Biochemist: The target is a DUF5405 domain-containing protein, with this sequence: MKIDIGNYRIISDERQFIIQSIGYVTESKVTKKENIGKEKTKNLAYYTSFKNALKYLANKIVLDNDDIKIIMDKLNELERKIDNMEGKHYGRK

The starting antibody Fv, numbered sequentially along each chain, is: VH: QITLKESGPTLVKPTQTLTLTCTVSGFSLTNYNVHWIRQPPGKALEWLGVIFFEGSATYNAAFMSRLTITKDNSKNQVVLTMNNMDPVDTATYYCARFIGDHTEFEYWGQGTLVTVSS VL: DIQMTQSPSSLSASVGDRVTITCKASQDIQESLAWYQQKPGKAPKLLIYDADKRHTGVPDRFSGSGYGTDFTFTISSLQPEDIATYFCQQDKNPPYTFGQGTKLEIK

This is the structural model for those sequences.
Amino acid sequence: MKIDIGNYRIISDERQFIIQSIGYVTESKVTKKENIGKEKTKNLAYYTSFKNALKYLANKIVLDNDDIKIIMDKLNELERKIDNMEGKHYGRK
Amino acid sequence: QITLKESGPTLVKPTQTLTLTCTVSGFSLTNYNVHWIRQPPGKALEWLGVIFFEGSATYNAAFMSRLTITKDNSKNQVVLTMNNMDPVDTATYYCARFIGDHTEFEYWGQGTLVTVSS
Amino acid sequence: DIQMTQSPSSLSASVGDRVTITCKASQDIQESLAWYQQKPGKAPKLLIYDADKRHTGVPDRFSGSGYGTDFTFTISSLQPEDIATYFCQQDKNPPYTFGQGTKLEIK
Repeated sequence: MKIDIGNYRIISDERQFIIQSIGYVTESKVTKKENIGKEKTKNLAYYTSFKNALKYLANKIVLDNDDIKIIMDKLNELERKIDNMEGKHYGRK
Repeated sequence: QITLKESGPTLVKPTQTLTLTCTVSGFSLTNYNVHWIRQPPGKALEWLGVIFFEGSATYNAAFMSRLTITKDNSKNQVVLTMNNMDPVDTATYYCARFIGDHTEFEYWGQGTLVTVSS
Repeated sequence: DIQMTQSPSSLSASVGDRVTITCKASQDIQESLAWYQQKPGKAPKLLIYDADKRHTGVPDRFSGSGYGTDFTFTISSLQPEDIATYFCQQDKNPPYTFGQGTKLEIK
């Protein structure tokens, strides 16, 4: 499972949900050209429940943005992705 | 200006519980995570854990059974509690904060030496 | 957990020398490595982040390089005020882990 919103990602492994920050390698004086533009990830937090991982991400969206329109767009995108995953279509067959 | 300052006892007996308080200024605990890191004399730094802006905490597995980190956002205080102290836990204890959303520690408290001895 | 192995553990050099310290991660951390300077009785000071990027206000003589598992920290011309312990930190994945340090002394 993988959910991307802005510069953040929730992934799951067999035991937990992981919040990642997503970035890209940028040019510097010593950066090898072959590495520029590669996706880099850092693990920020681990949760045993999906709900707690989502709370982290939703709170981060609100904290990282000053524009209410941007905040609402990102929160709506997150809600849509959650709706696709929470088995609403399982319960509504 | 951003500051962090550790306070609490400097001498603890074996088996006792250590309680340290980190008082922060210049930023809100609702916006930033605060970490605890220790350094035994002459040894490498050891990351203990973090209290996240939203109130959850994560711990280094090596300390998880006896470590609790809590906070009071309104008092600008983060509290480390470590049970069953042992002489090997003698160290300088720091609270620290990352640069913005990065994972590098720019802001450190001055540190407090805690000695665990009879 | 990601182990950080730092070499050498101590180093003695003259003012003006080029000093090189290495750090090896037990697994691929991409560029998620920082270098710190620590003077006796003081908290660590961040010098280098993301392997090769100098933190604000850090002199040009300090530099870093690396990607993956092998990383290098260099002081291009050692100054008397550079006497300290230097160590790396991986920030790819908690628990965040630190090298054991290199104590740098002036001959």

Structural biologist: Every structure and effect on binding here comes from computation, not experiment.

Biochemist: Do VH E104D, VL E31R and VL N93Q make the Fv stick better?

Structural biologist: No, predicted binding is far worse. In the parent sequence, VH E104 and VL E31 form salt bridges with target K42 and K40, respectively, while VL N93 hydrogen-bonds to target N43 and Y46. The variant has no reliable placement, but an arginine facing K40 may well be repelled.

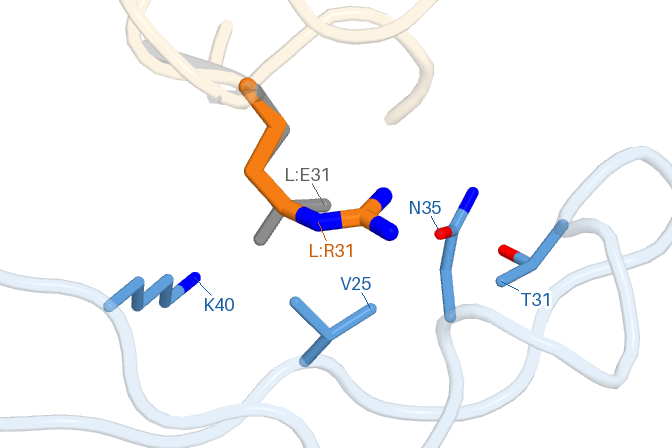
VL E31R, overlaid on the parent's pose near target V25 and K40, with the old side chain gray, the new one orange and target residues blue. These views use one predicted model apiece and draw its polar contacts as dashes; the text counts only contacts that most of the models share.

Biochemist: Do VH T30S, VH F52L and VL S32M compromise binding relative to the parent sequence?

Structural biologist: Yes, they are predicted to. The leucine at VH 52 keeps target Y56 but loses A45, VL M32 presses against target K40, T41 and K42, and VH 30 still only grazes target L63. VH T103 loses its hydrogen bond to K42, so the methionine may be crowding that lysine.

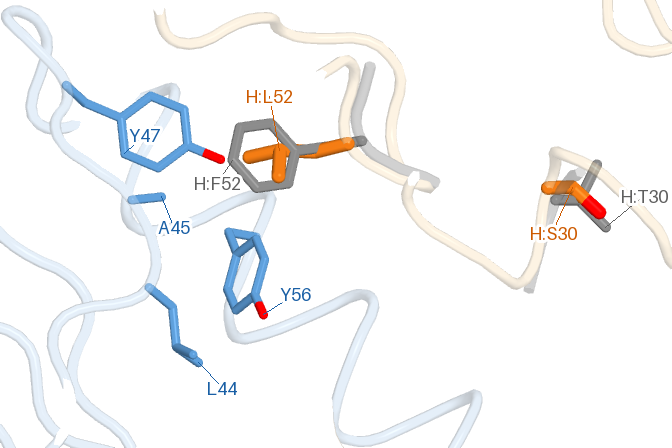
VH F52L and T30S, with target A45, Y47 and Y56.

Biochemist: Tell me if VL D52Y, K92M and P94M compromise binding.

Structural biologist: Yes, modelled binding is weaker. In the parent, VL D52 hydrogen-bonds to target S28 and T31, VL K92 bonds to target T41 and N43, and VL P94 rests against target N43 and Y46. The new complex is too uncertain to show which mutation hurts.

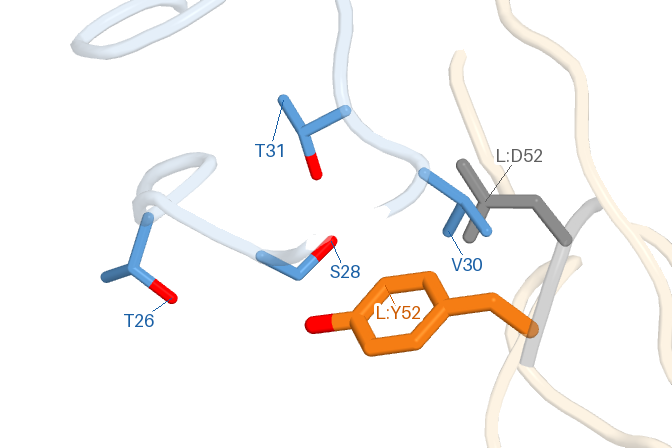
VL D52Y, with target S28, V30 and T31.

Biochemist: Classify VH E54V with VL Q30W and D52L: enhancing, neutral or detrimental?

Structural biologist: Strongly detrimental to predicted affinity. All three replace hydrogen-bonding residues: VH E54 reaches target Y47, VL Q30 the backbone of target E39 and T41, and VL D52 target S28 and T31. No dependable pose emerges, but hydrophobic replacements probably leave those polar partners unsatisfied.

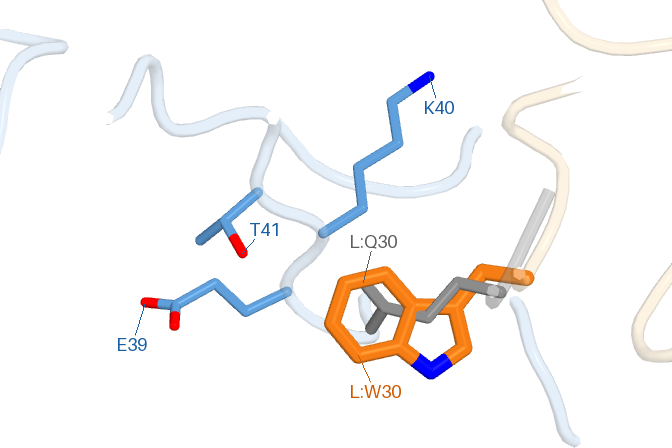
VL Q30W, with target E39, K40 and T41.

Biochemist: Does the Fv stick better with VH F52L, T58N and H102E?

Structural biologist: Yes, predicted binding improves, and this becomes the parent sequence. Where threonine hardly reaches target Y46, VH N58 lies against it and hydrogen-bonds to its backbone. VH L52 keeps target A45 and trades Y56 for Y47, VH E102 brushes target K42, and VH S56 loses its bond to Y47. The longer reach of the asparagine amide is a plausible source of the gain, though it isn't tested alone.

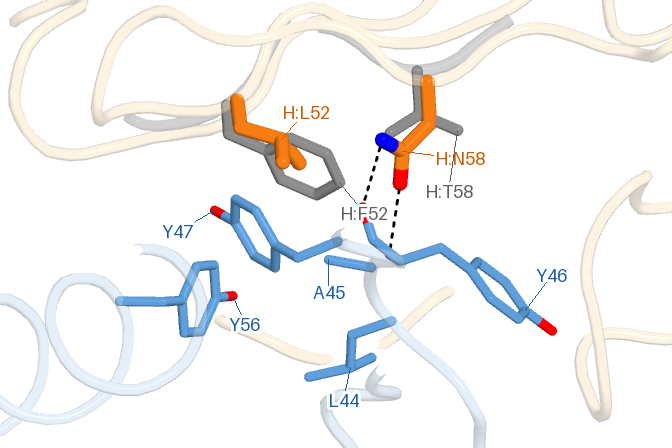
VH F52L and T58N, with target A45, Y46, Y47 and Y56.

Biochemist: Against that new parent, do VH N31F, VL S32D and VL K92H compromise binding?

Structural biologist: Yes, severely, in the prediction. The parent's VH N31 touches target L63, VL S32 sits at the edge of target T41 and K42, and VL K92 hydrogen-bonds to T41 and N43. Without a trustworthy structure for the variant, the loss stays unexplained.

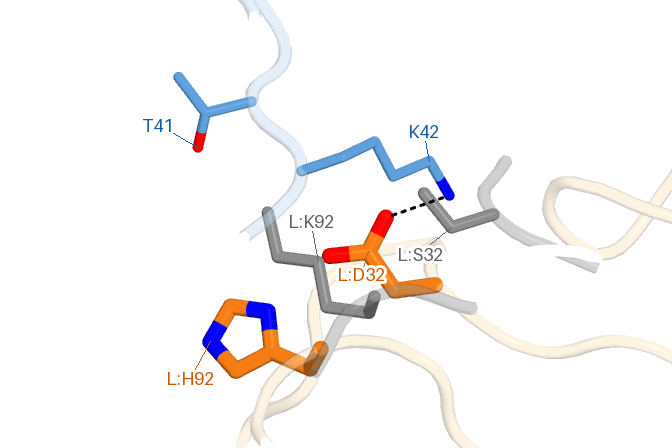
VL K92H and S32D, with target T41 and K42.

Biochemist: Tell me whether VH L52R, F53L and E102R weaken binding.

Structural biologist: Yes, computed binding falls sharply. VH F53 lies across target Y56, N59, K60 and L63, and the smaller leucine loses K60. VH R52 adds contact with Y56, but VH R102 finds no steady partner. Two extra arginines probably suit this lysine-rich surface poorly.

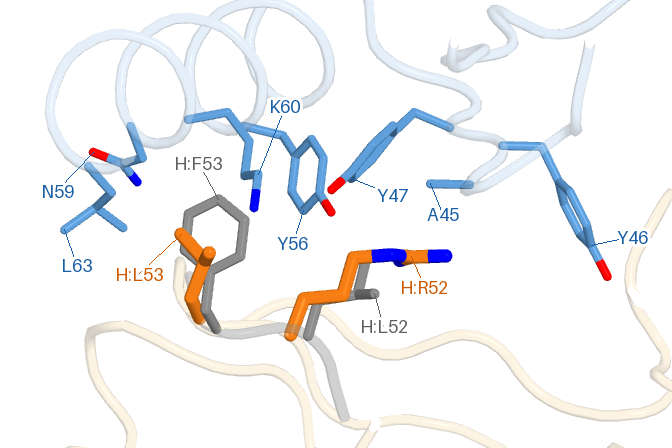
VH F53L and L52R, with target Y47, Y56, K60 and L63.

Biochemist: How would you classify VH N58L with VL K92L and N93L?

Structural biologist: As highly detrimental to modelled affinity. The parent's VH N58, VL K92 and VL N93 together hydrogen-bond along the target strand carrying T41, N43 and Y46. The variant's pose is unresolved, but leucine side chains cannot make such bonds, which may explain the drop.

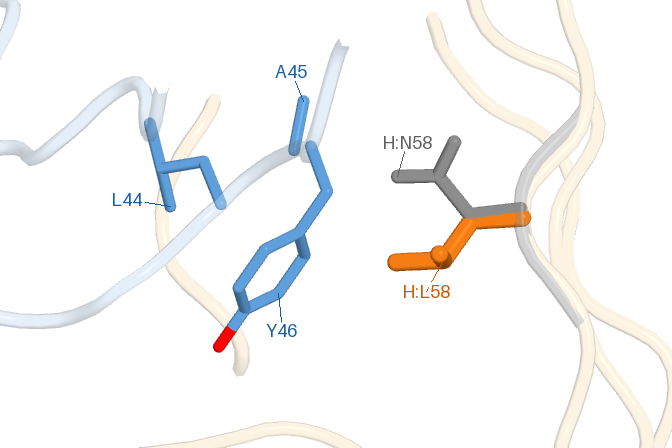
VH N58L, overlaid on the parent's pose beside target L44, A45 and Y46.

Biochemist: Do VH F53Y, VL E31R and VL D50G give a better grip?

Structural biologist: No, the expected grip is much worse. VL E31 and D50 normally pair with target K40, and D50 also with K42, so losing both acids and adding a positive charge is a likely cause. The tyrosine adds a hydroxyl where VH F53 meets the target helix, but no reliable pose shows its effect.

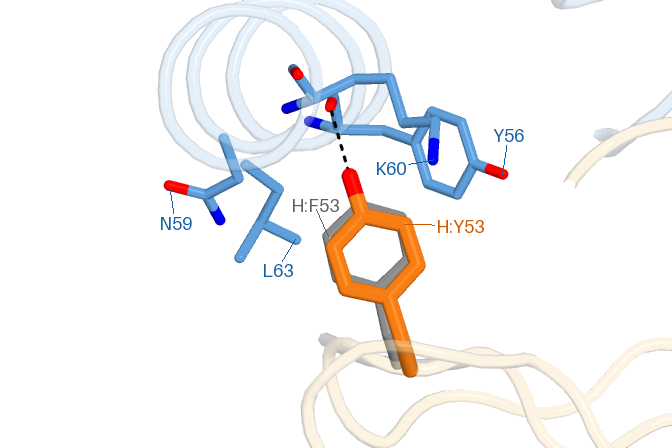
VH F53Y, with target Y56, N59, K60 and L63.

Biochemist: Is binding compromised by VH F53H, VH D101G and VL N93T?

Structural biologist: Yes, according to the prediction. VH H53 loses the phenylalanine's contact with target K60, and VH G101 gives up the aspartate's hydrogen bond to target Y8. VL T93 preserves the bonds to target N43 and Y46, so suspicion falls on the VH mutations.

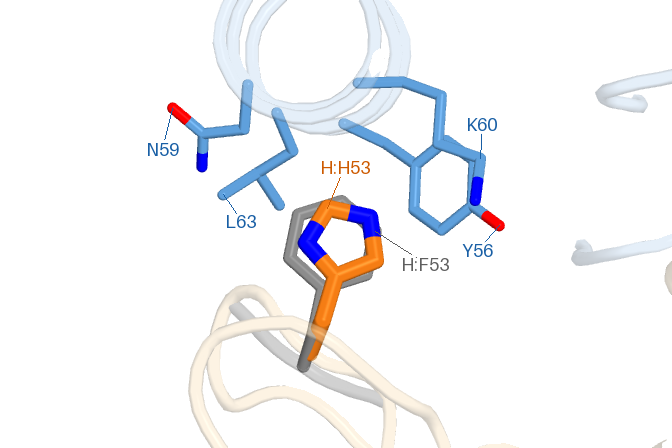
VH F53H, with target Y56, N59, K60 and L63.

Biochemist: Tell me if VH N31S, S56H and E104A compromise binding.

Structural biologist: They don't; predicted binding strengthens, making this the parent sequence. VH H56 reaches further than serine, lying against target Y47 and hydrogen-bonding to target N52. VH S31 eases away from target L63. VH A104 gives up a salt bridge to target K42, but VH E102 gains a backbone hydrogen bond to that lysine and contact with target S21. The new contacts seem to outweigh the losses.

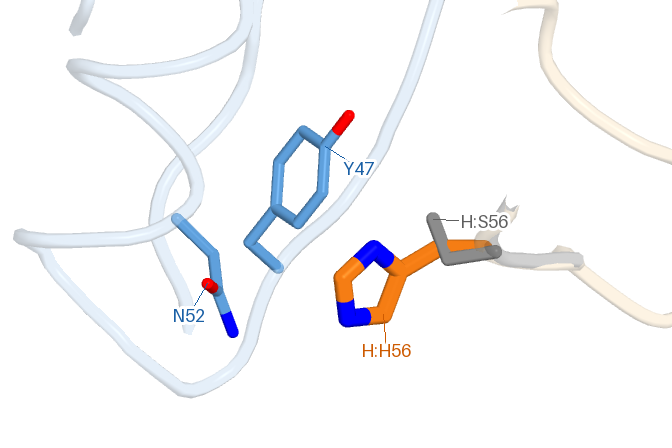
VH S56H, with target Y47 and N52.

Biochemist: Is VH F53M with VL D50S and P94L enhancing, neutral or detrimental?

Structural biologist: Detrimental, as modelled. VH M53 keeps target Y56 and K60 but loses N59 and L63, while VL S50 forfeits the salt bridges to target K40 and K42. The leucine at VL 94 keeps target Y46 and trades N43 for A45. Thinner coverage of the helix and lost charge pairing could both contribute.

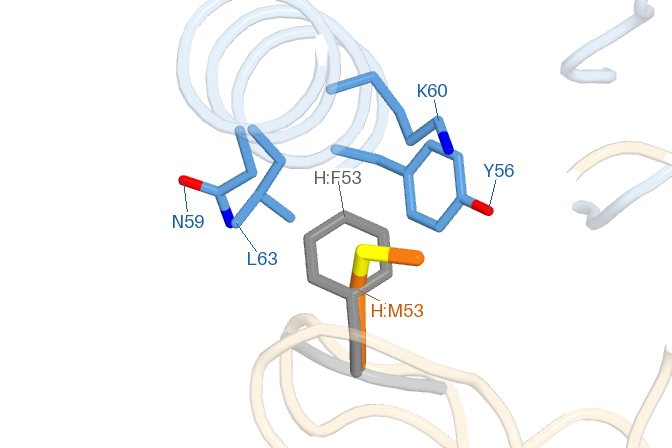
VH F53M, with target Y56, N59, K60 and L63.

Biochemist: Do VH N58I, D101I and E102Y make it bind more tightly?

Structural biologist: No, predicted binding is far weaker. All three new side chains touch the target, with VH Y102 against S21, K42 and L44. However, VH 58 loses its bond to the target Y46 backbone, VH 101 its bond to target Y8 and salt bridge to K60, and VH 102 its bond to S21. Nonpolar contact appears a poor substitute here.

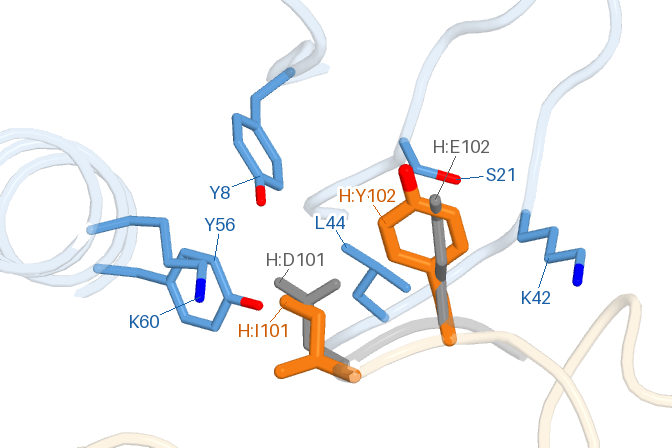
VH E102Y and D101I, with target Y8, S21, K42, L44 and K60.

Biochemist: Do VH D101S, VL D91S and VL Y96R compromise binding relative to the parent?

Structural biologist: Yes, computed binding declines. The serines remove salt bridges from VH 101 to target K60 and from VL 91 to target K42, along with the hydrogen bond to target Y8. VL R96 keeps the tyrosine's bond to the target N43 backbone. Losing two acids while adding a base probably spoils the charge match.

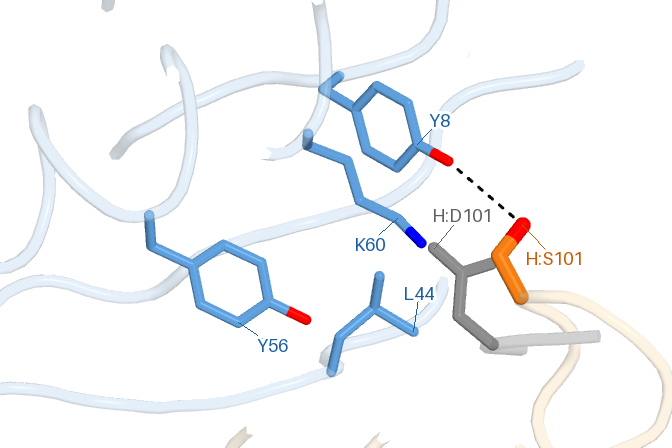
VH D101S, with target Y8, L44 and K60.

Biochemist: Tell me whether binding suffers with VH L52I, VL S32K and VL D52F.

Structural biologist: It is predicted to suffer greatly. In the parent, VH L52 fits against target A45 and Y47, VL D52 bonds to target S28, and VL S32 lies near target K42. A lysine there might be repelled, but the variant cannot be placed reliably enough to tell.

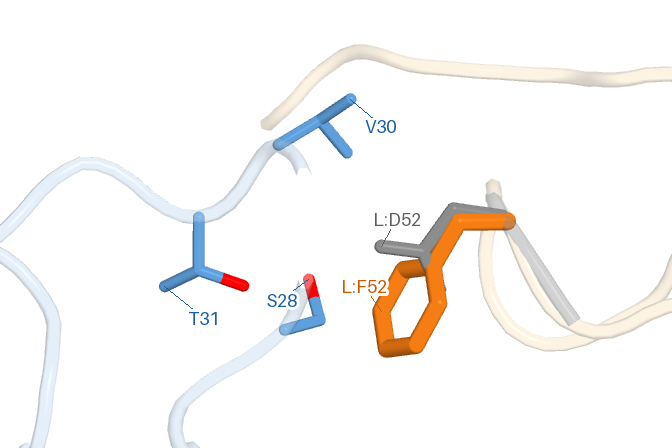
VL D52F, overlaid on the parent's pose near target S28, V30 and T31.

Biochemist: Classify the effect of VH F53R, VH D101Q and VL D50Y.

Structural biologist: Very detrimental to expected affinity. The salt bridges from VH D101 to target K60 and from VL D50 to target K40 and K42 become impossible, and arginine replaces the ring lying against K60. The new geometry is uncertain, so electrostatic mismatch is only an inference.

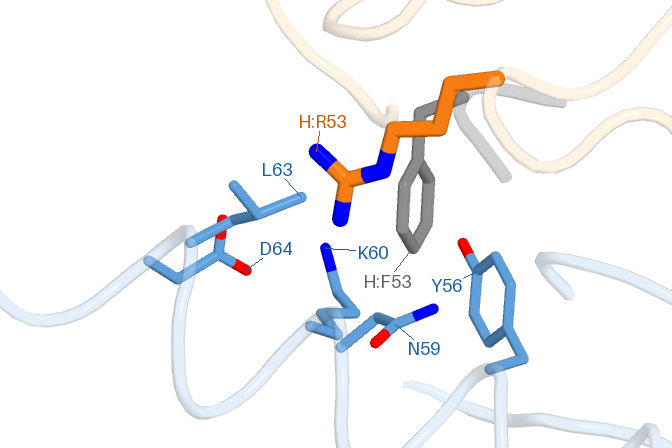
VH F53R, with target Y56, K60, L63 and D64.

Biochemist: Do VL D52Y, K92H and N93D help the Fv stick?

Structural biologist: Yes, predicted binding improves, and this variant becomes the parent sequence. VL Y52 trades a hydrogen bond to target S28 for packing across S28 and V30. VL H92 loses a bond to the target T41 side chain but keeps those to the T41 and N43 backbone. VL D93 retains the bonds to target N43 and Y46, while VL D50 loses its salt bridge to target K40. Less positive charge in CDR-L3 may help, though the contacts don't settle it. D52Y and K92H each appear in an earlier losing variant, so the accompanying mutations evidently matter.

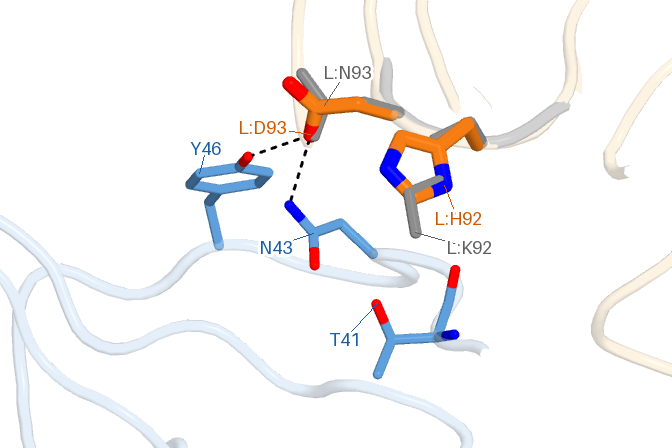
VL K92H and N93D, with target T41, N43 and Y46.

Biochemist: Do VH S31N, VH E102H and VL H92K compromise binding against this parent?

Structural biologist: No, predicted binding roughly matches it, and the parent sequence stays. VH N31 only grazes target L63, as serine does. VH H102 loses the hydrogen bond to target S21 but keeps its backbone bond to target K42, and VL K92 regains the bond to the target T41 side chain. These reversions either matter little or offset one another.

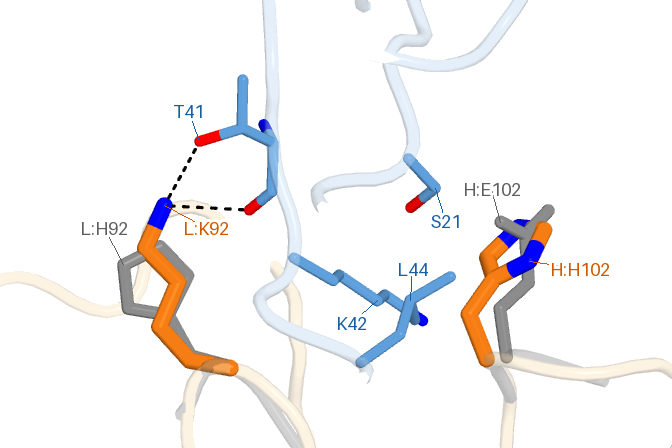
VH E102H and VL H92K, with target S21, T41, K42 and L44.

Biochemist: Which design comes out best overall?

Structural biologist: The one carrying VH N31S, F52L, S56H, T58N, H102E and E104A with VL D52Y, K92H and N93D. It is predicted to bind far better than the starting Fv, and its interface is modelled with confidence: VH: QITLKESGPTLVKPTQTLTLTCTVSGFSLTSYNVHWIRQPPGKALEWLGVILFEGHANYNAAFMSRLTITKDNSKNQVVLTMNNMDPVDTATYYCARFIGDETAFEYWGQGTLVTVSS VL: DIQMTQSPSSLSASVGDRVTITCKASQDIQESLAWYQQKPGKAPKLLIYDAYKRHTGVPDRFSGSGYGTDFTFTISSLQPEDIATYFCQQDHDPPYTFGQGTKLEIK

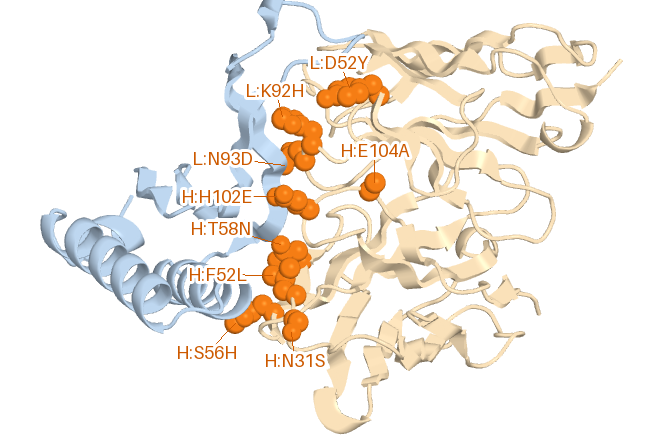
The whole final complex, with the target pale blue, the binder pale orange and side chains that differ from the start as orange spheres.

Biochemist: So what does this target want from a binder?

Structural biologist: Since the mutations come in groups, preferences at single positions are inferences. The predictions favor acids facing the target's lysines: VL E31 at K40, VL D50 and D91 at K42, and VH D101 at K60. The acid at VH 104 appears dispensable.

Along the target strand from E39 to Y47, they favor hydrogen-bonding residues: VL Q30, histidine or lysine at VL 92, a small polar residue such as aspartate at VL 93, and VH E54 and N58. Around these, they favor phenylalanine at VH 53 against the target helix from Y56 to L63, VH L52 against target A45 and Y47, and VH H56 reaching target Y47 and N52. There is also room for VL Y52 on the target's S28 and V30 loop.

They disfavor new positive charges near the target's lysines, hydrophobic replacements for the strand's hydrogen-bonding partners, and larger or charged residues at VL 32. Every variant that replaces VH F53 is also predicted to bind worse, so that ring is best kept.